# Reading a minibinder interface on a DjlA domain protein, mutant by mutant

The target, a co-chaperone DjlA N-terminal domain-containing protein from Verrucomicrobiota (possibly just one domain of it): MGEFKSPETREAEAMIAKAVSIMKADGRIEESELGILRGITSRLGIDEATAERILEDPEDVESSLPGDPFKRALFIVFMASAVWADGHADESEQHLLSEIGKSLDYTSEQIRTATDAVASAMEGGEGEFDPALIAVKVASAFS

The starting design, a 63-residue minibinder: MKRKEYLDGFFARARVFLLGELLSEEEFEEIKEKAIKLGVDEEKAEKIVDAMRKENEEVKKRQ

This is the structural model for those sequences.
């Protein structure tokens, strides 16, 4: 009964599946990276069975990505925020963000822009922290 | 304050936008105005917010 998924939920699953597929093609996914990915799927409300299926068999998931630059920017902001919440942006976490960026056809410069925008919002005291505003800022920088 | 607790609201709000929840026209205008105040070019802010409006209309049609 709860098997219906909105197109937006399927898009989010496809973005995660694409990132996982690229990471597997580049080598093993580290345990720490899996932990972050599981945290991300949980925060998106993706059920555990679906999340594990994506992590195991990403090629079985629809690979269509949104063409909308706001949606892509919002996803990257979401991911960068999850990494920031973990406490540091160490080498393993920077690698994860780089691989996620590749999956969305972002350059390293674009990923740095998104990462800097997230850090600035969290450190700068911009009043209410608003992911939509950060994503608009990121999307505007490269549109 | 703990990073995790501070960010729980952020993730909940980001999920709204990622999963296609409906927004009011007042909310779209507020996002645009705040983005302009943060230095986003007015024409770019309007273009991006218009894309969000189109997404909102597609979600509305499914309800």
């Amino acid at each position: 009964m709860g098997e219906f998924k909105s197109p937006e939920t399927r898009e989010a699953e496809a973005m995660i599946a694409k990132a996982v597929s690229i990471m597997k093609a580049d080598g093993r996914i580290e345990e720490s990276e899996l932990g972050i990915l599981r945290g991300i799927t949980s925060r998106l409300g993706i059920d555990e069975a679906t999340a594990e299926r994506i992590l195991e068999d990403p090629e079985d998931v629809e690979s269509s990505l949104p063409g909308d630059p706001f949606k892509r920017a919002l996803f990257i902001v979401f991911m960068a925020s999850a990494v920031w919440a973990d406490g540091h942006a160490d080498e393993s976490e920077q690698h994860l963000l780089s691989e996620i960026g590749k999956s969305l056809d972002y350059t390293s410069e674009q990923i740095r822009t998104a990462t800097d925008a997230v850090a600035s919002a969290m450190e700068g005291g911009e009043g209410e922290f608003d992911p939509a505003l950060i994503a608009v800022k990121v999307a505007s920088a490269f549109s | 304050m703990k990073r995790k607790e501070y960010l729980d609201g952020f993730f909940a709000r980001a999920r709204v936008f990622l999963l296609g929840e409906l927004l009011s026209e007042e909310e779209f205008e507020e996002i645009k105005e705040k983005a302009i105040k943060l230095g986003v070019d007015e024409e770019k802010a309007e273009k991006i917010v218009d894309a969000m409006r189109k997404e909102n209309e597609e979600v509305k049609k499914r309800q």

The site was a mostly hydrophobic surface running from target L74, F75 and F78 past S81 to M122, F129 and P131, with target R43 and D130 adding charge. The binder laid helix 1 across it. Binder helix 2 and the following loop met target A132, L133, V136 and K137, while helix 3 reached target F70, S140, P7 and E8.

All structures and binding effects here came from computation, not from experiment. Each mutant was built on the best design so far, which I call the working design, and compared with it.

## The binder's loops and the middle of helix 1

The first mutation, S24P, replaced a serine in the loop after binder helix 1 that had no lasting contact with the target. The mutant ranked far better and became the working design. The proline stayed clear of the target too, while binder R3 and L7 lost their packing on target W84, and binder L38 came off target L133. Those losses do not explain the gain. Proline restricts the backbone, so it may have helped the loop set the arrangement of the helices.

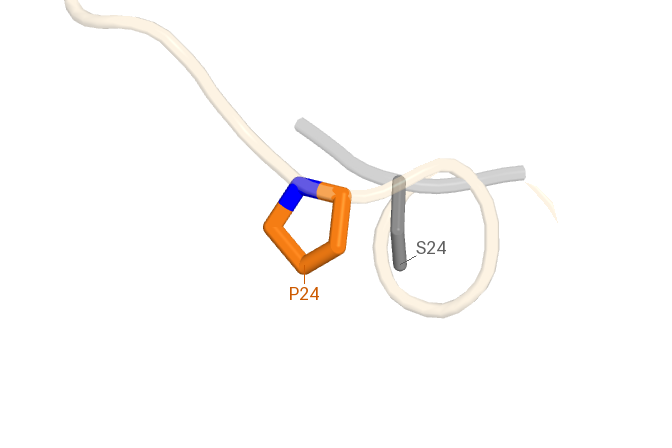
S24P, with the old side chain in gray and the new one in orange; target residues, blue in the close-ups, are too distant to appear here. Each close-up shows one of several predicted models, with close polar atoms joined by dashes; the text follows the consensus of the predictions, so the two can differ.

F10E put a carboxylate in place of a helix 1 ring that lay against target V77, S81, M122, F129, P131 and I134. This was predicted to be severely damaging, and F10 stayed. The binder could no longer be placed reliably, so there were no new contacts to read. Burying a charge among largely nonpolar groups, close to the acidic target D130, was probably too costly.

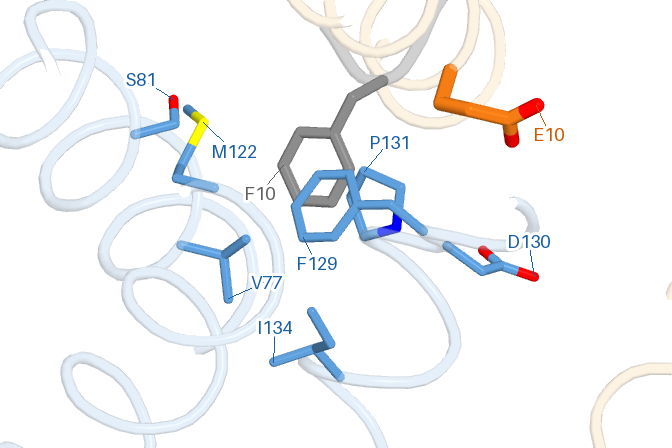
F10E among target V77, S81, M122, F129, D130, P131 and I134.

At the binder's N-terminus, K2Y changed a lysine that did not consistently touch the target. The result was a better predicted binder, and the mutation was carried forward. Y2 found no steady partner either. Elsewhere, binder L7 regained target W84, binder D8 lost a salt bridge to target R43, and binder F10 lost target V77. The benefit seems to have been indirect, and these mixed shifts give no clear cause.

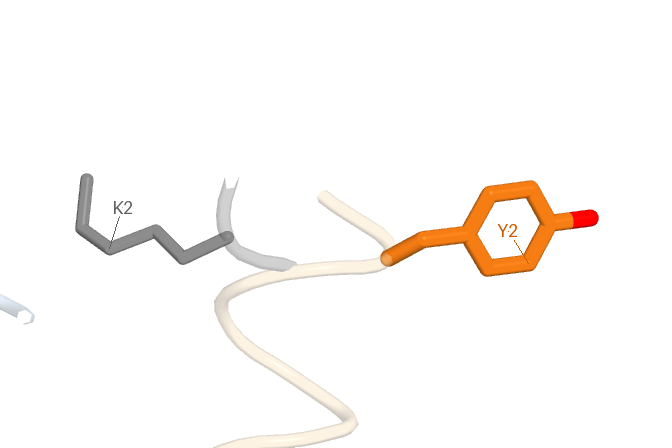
K2Y, with the old binder superimposed on the new pose and no target residue near enough to draw.

## The face of helix 1

R13K/L18W altered two helix 1 positions. Binder R13 had packed against target D130 and P131 and formed a salt bridge with that aspartate, while binder L18 had nestled against target L74, F75 and F78. The pair ranked far worse and was dropped. No trustworthy binding geometry emerged. Tryptophan may have been too large for the leucine's place, or lysine a poor substitute for arginine's broad guanidinium group, but the effects could not be separated.

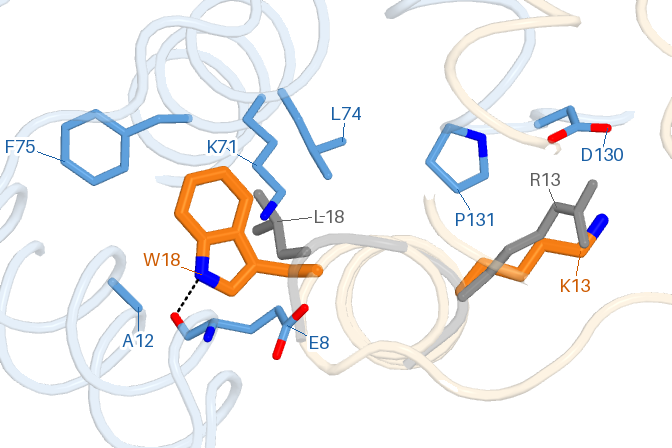
R13K/L18W with target E8, A12, K71, L74, F75, D130 and P131.

Near the start of helix 1, L7F enlarged a leucine that touched target W84, A85 and M122. The mutant was predicted to bind more weakly, so the leucine remained. The ring kept target A85 and M122 but traded W84 for F129. Binder F10 also lost target M122, although binder L38 picked up target E128. A second rigid ring in this corner may have crowded F10.

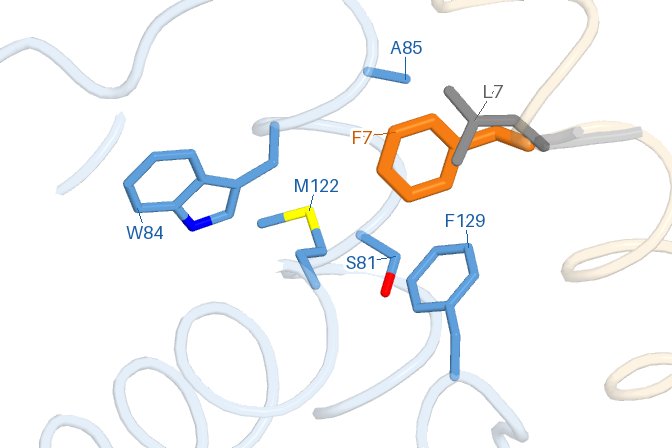
L7F beside target S81, W84, A85, M122 and F129.

F10L offered a smaller hydrophobic side chain where the ring now contacted target S81, M122, F129, D130, P131 and I134. It made a much poorer predicted binder and was not kept. As with glutamate, the modelled complex was too uncertain to interpret. Taken together, the two substitutions suggest that being nonpolar was not enough here, and that the patch needed the reach and flat face of phenylalanine.

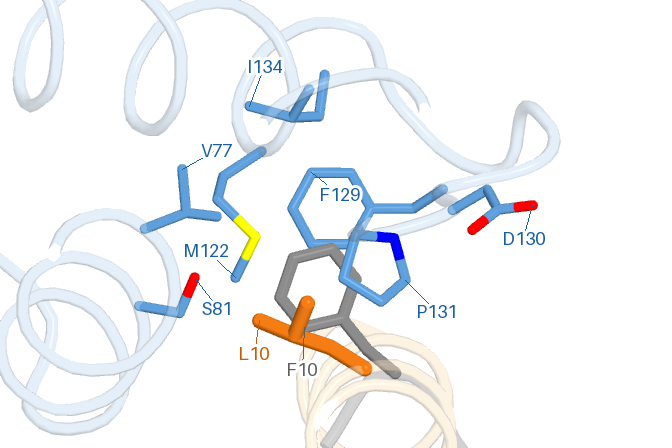
F10L surrounded by target V77, S81, M122, F129, D130, P131 and I134.

Next door, F11W expanded a ring that rested on target R43, F78, S81, A82 and A85. The mutation was predicted to be neutral, and the working design kept F11. Tryptophan retained the packing on target R43, F78, A82 and A85 and hydrogen-bonded to S81, while binder F10 recovered target V77. There was evidently room for a larger aromatic group. The hydrogen bond may have added little because it replaced bonds to water.

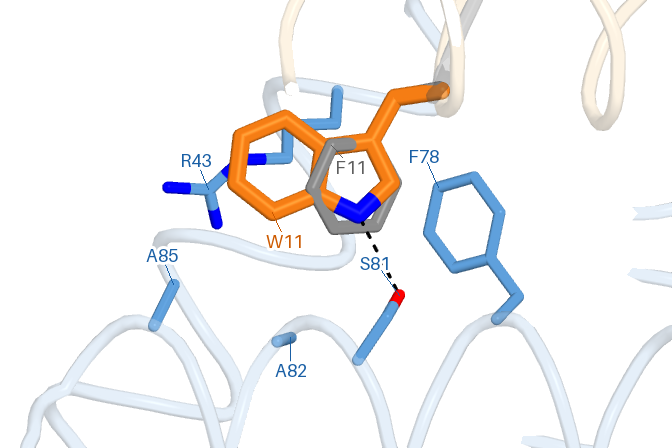
F11W against target R43, F78, S81, A82 and A85.

Y6F/L18F removed the hydroxyl from a tyrosine lying on target F129 and put a ring in place of the leucine that met target L74, F75 and F78. The combination was predicted to be strongly deleterious and was discarded. Both new residues kept the old partners, and binder F18 also reached target M15 and L44. Other contacts came and went, with binder L7, F10 and F11 losing target W84, D130 and A85, respectively. Extra bulk at position 18 could have shifted helix 1, which would fit the mutant containing L18W, but neither enlargement was tested alone.

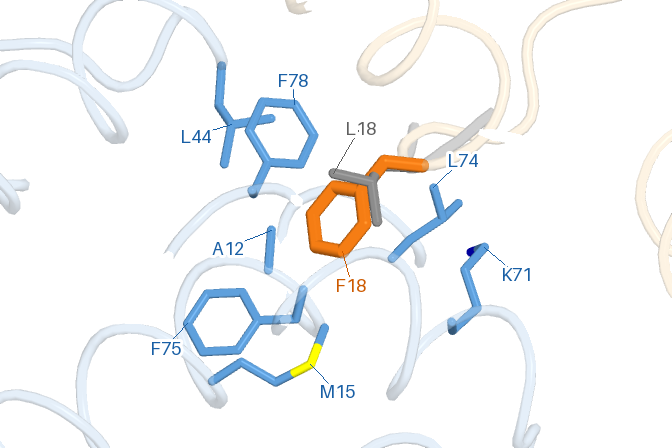
The L18F mutation of Y6F/L18F, with target M15, L44, L74, F75 and F78 among its neighbours.

F11L shrank the side chain that spanned target R43, F78, S81, A82 and A85. This mutant ranked worse, leaving the working design unchanged. Leucine held on to target R43, F78 and S81 but no longer reached A82 or A85. New contacts from binder Y2 to target A85 and from binder E55 to target K71 did not make up the difference. Since tryptophan had been tolerated, position 11 probably needed a broad side chain to cover this surface.

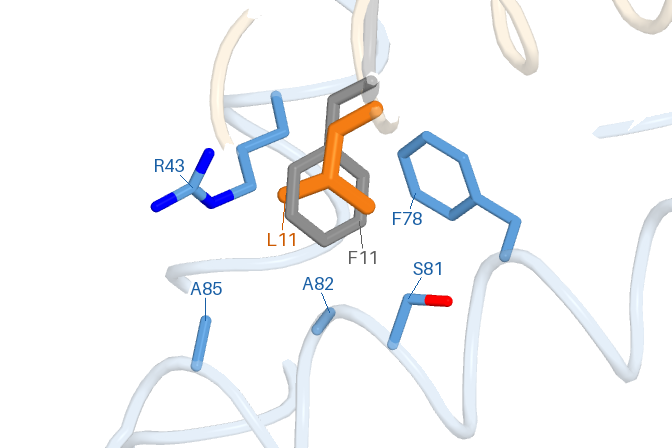
F11L facing target R43, F78, S81, A82 and A85.

## Around the rim of the interface

Y6R/K32L combined a change to the tyrosine on target F129 with one to a helix 2 lysine that had no regular target partner. The pair was predicted to be advantageous, and both mutations joined the working design. Binder R6 still lay against target F129, and binder L32 remained out of steady contact. Arginine can interact favorably with an aromatic face and may have suited the acidic target loop around E126, while leucine may have stabilized helix 2. Neither mutation can be credited on its own.

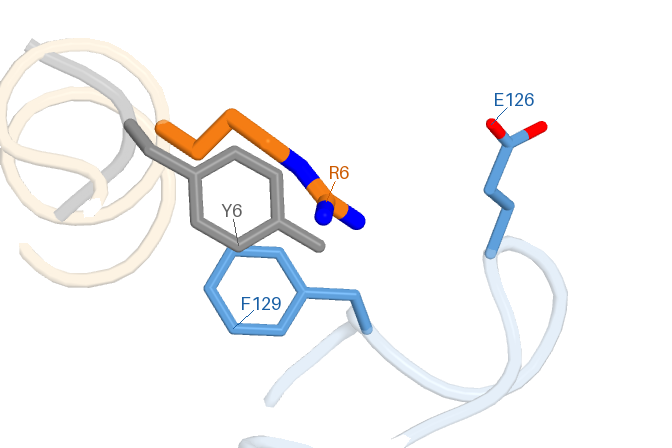
The Y6R mutation of Y6R/K32L, next to target E126 and F129.

At the end of helix 3, R62K swapped one basic residue for another where arginine had touched target P7 and formed a salt bridge with target E8. Weaker binding was predicted, and R62 was retained. Lysine only grazed target P7 and made no salt bridge. Its shorter reach and smaller charged group probably mattered, even though the net charge was the same.

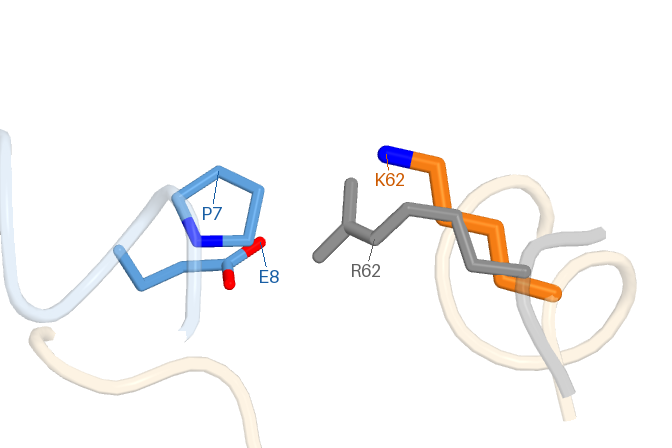
R62K near target P7 and E8.

L19M changed a helix 1 leucine that just brushed target E8, T9, A12 and L44. The mutant ranked about level with the working design and was not adopted. Methionine settled more fully against target T9 and A12, and binder E55 no longer sat close to the like-charged target D68. Added packing at this edge apparently counted for little.

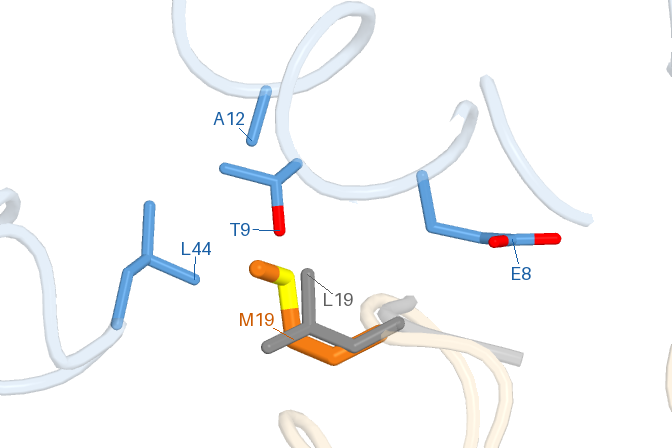
L19M alongside target E8, T9, A12 and L44.

L7N put a small polar residue in place of a leucine that, by this stage, packed only against target M122. It was predicted to be tolerated, without a gain, so L7 stayed. Asparagine made only glancing contact with target A85, M122 and F129, and binder R6 gained a hydrogen bond to the backbone of target M122. Read alongside L7F, this suggests that position 7 was more sensitive to added bulk than to lost hydrophobicity.

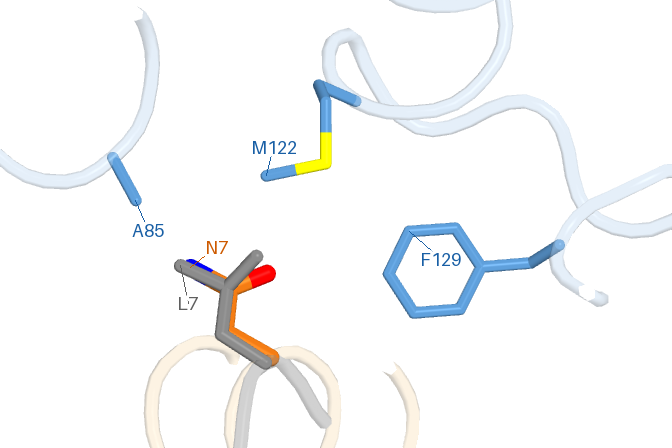
L7N with target A85, M122 and F129.

## The far end of helix 1 and the loop after helix 2

L18E/L19Y placed an acid where leucine had met target L74, F75 and F78, and an aromatic ring where its neighbour had skimmed target E8, T9, A12 and L44. The mutant was a far poorer predicted binder and was set aside. Its position on the target could not be established with confidence. A charge facing that hydrophobic cluster is the likeliest cause, although the tyrosine may have contributed.

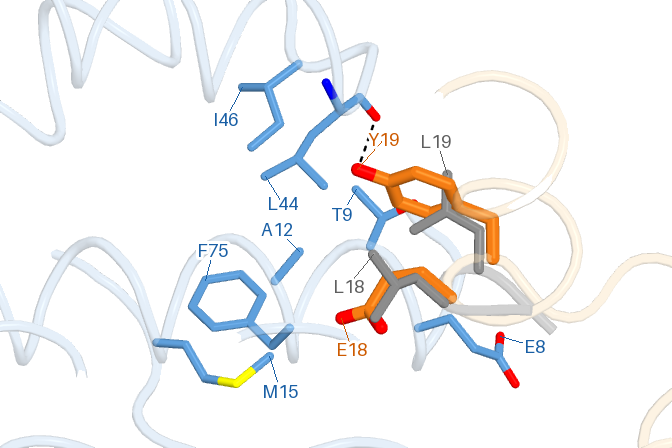
L18E/L19Y with target E8, T9, A12, M15, L44, I46 and F75.

In the loop between binder helices 2 and 3, V40E replaced a valine that leaned on target K137. It ranked far worse, and valine was kept. Glutamate still packed against the lysine but formed no salt bridge with it, and binder R15 lost its hydrogen bond to the backbone of target R43. An opposite charge nearby did not guarantee an ion pair. The valine may also have supported the binder's own fold, which could account for an effect as distant as helix 1.

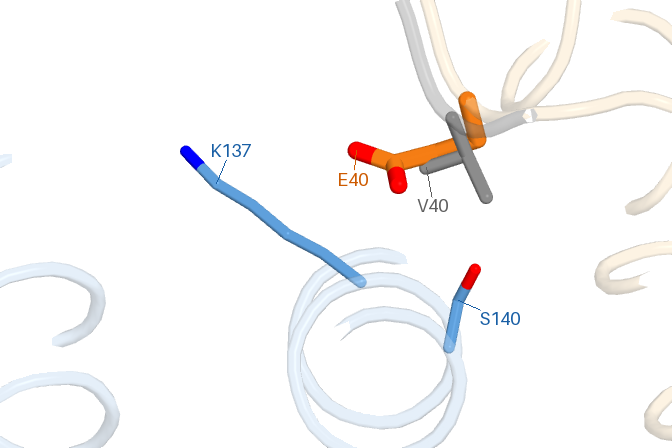
V40E beside target K137 and S140.

Back on helix 1, F17R exchanged a ring touching target F70, L74 and A132 for a long basic side chain. The mutant was predicted to bind much more weakly and went no further. Arginine kept target A132 and formed a salt bridge with D130, but gave up F70 and L74. Binder R13 also lost its packing on target D130, and binder R15 its bond to the target R43 backbone. The new ion pair probably competed with R13 while leaving nonpolar surface uncovered.

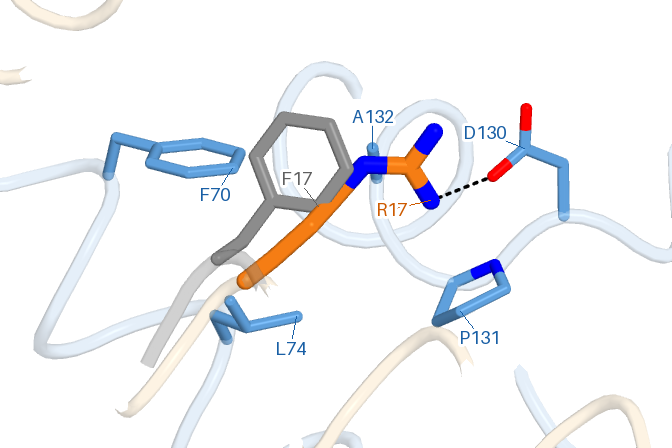
F17R among target F70, L74, D130, P131 and A132.

M1Q/F17Y changed the binder's first residue, which had no stable target contact, and added a hydroxyl to the ring on target F70, L74 and A132. This was predicted to be deleterious, though less so than F17R, and neither mutation was kept. Q1 stayed free and Y17 had the same partners as phenylalanine, so the contacts leave the drop unexplained. A hydroxyl in nonpolar surroundings is a plausible cost, but M1Q cannot be ruled out.

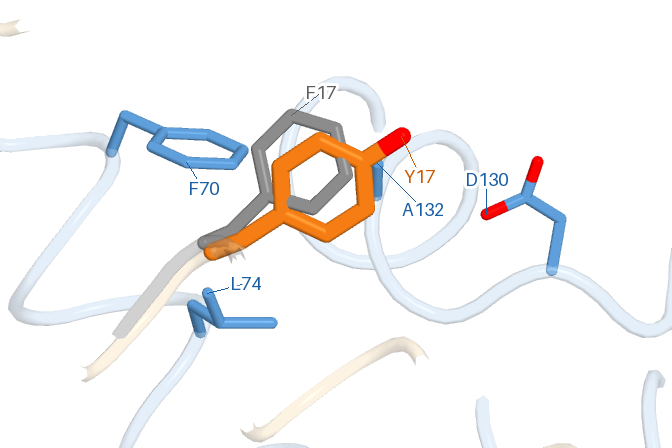
The F17Y mutation of M1Q/F17Y, with target F70, L74, D130 and A132.

## The flanks near target D68 and F129

On helix 3, E55M removed a negative charge that sat close to the acidic target D68. The predicted effect was neutral, and E55 remained. Methionine packed against target D68 and K71. The repulsion it relieved may already have been softened by water and by that nearby target lysine.

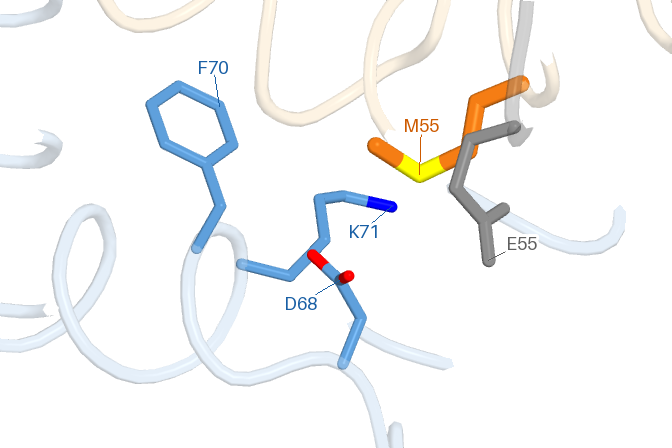
E55M next to target D68, F70 and K71.

R6W put a large aromatic side chain where arginine lay on target F129. The mutant ranked worse, so the arginine stayed. Tryptophan kept target F129 and added G125. Binder F10 gained target V77 but lost D130, and binder I31 reached target L133. The wider contact may not have repaid the loss of a flexible, positive group beside an acidic loop.

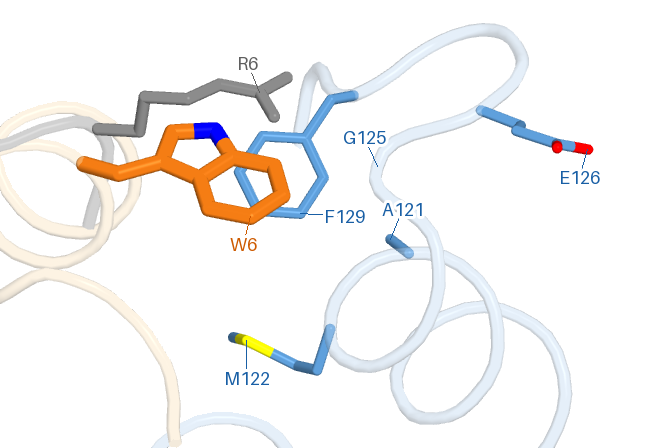
R6W with target A121, M122, G125, E126 and F129.

## The interface as a whole

The best design overall was K2Y/Y6R/S24P/K32L, which ranked far better than the start and had a confidently predicted interface.

Its sequence: MYRKERLDGFFARARVFLLGELLPEEEFEEILEKAIKLGVDEEKAEKIVDAMRKENEEVKKRQ

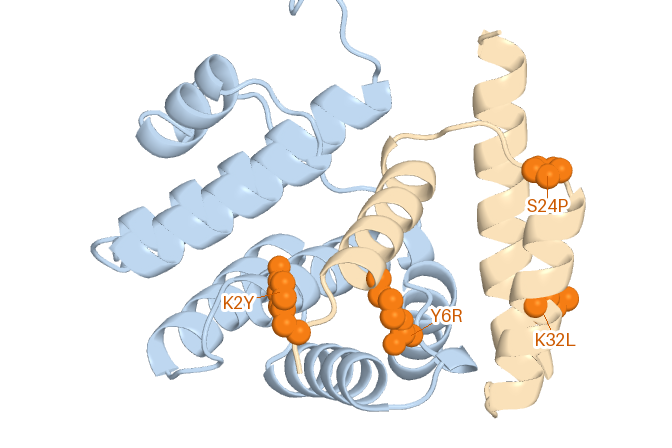
The whole final complex, with the target in pale blue, the binder in pale orange and the side chains that differ from the start as orange spheres.

The predictions favored a binder that covered the target's hydrophobic surface with a closely fitted face of helix 1. That meant phenylalanine at binder position 10 against target M122, F129, P131 and I134, and phenylalanine or tryptophan at 11 over target F78, A82 and A85. It also meant phenylalanine at 17 and leucine at 18 around target L74, although position 18 was only ever changed together with another.

Around that core, the predictions favored valine at binder position 40, arginine at 62 to pair with target E8, and arginine over tryptophan at 6. Binder R13 kept its salt bridge to target D130 but was never tested alone. Binder positions 7, 19 and 55 had some freedom, accepting asparagine, methionine and methionine, respectively. Proline at 24 and tyrosine at 2 helped without steady target contact, so positions outside the interface deserved attention too.

The changes to avoid, by these predictions, were charges at the binder's hydrophobic positions 10, 17, 40 and probably 18, leucine in place of the rings at 10 and 11, and extra bulk at 7 and probably 18. A new salt bridge or wider contact was not enough when the fit of that hydrophobic face was disturbed.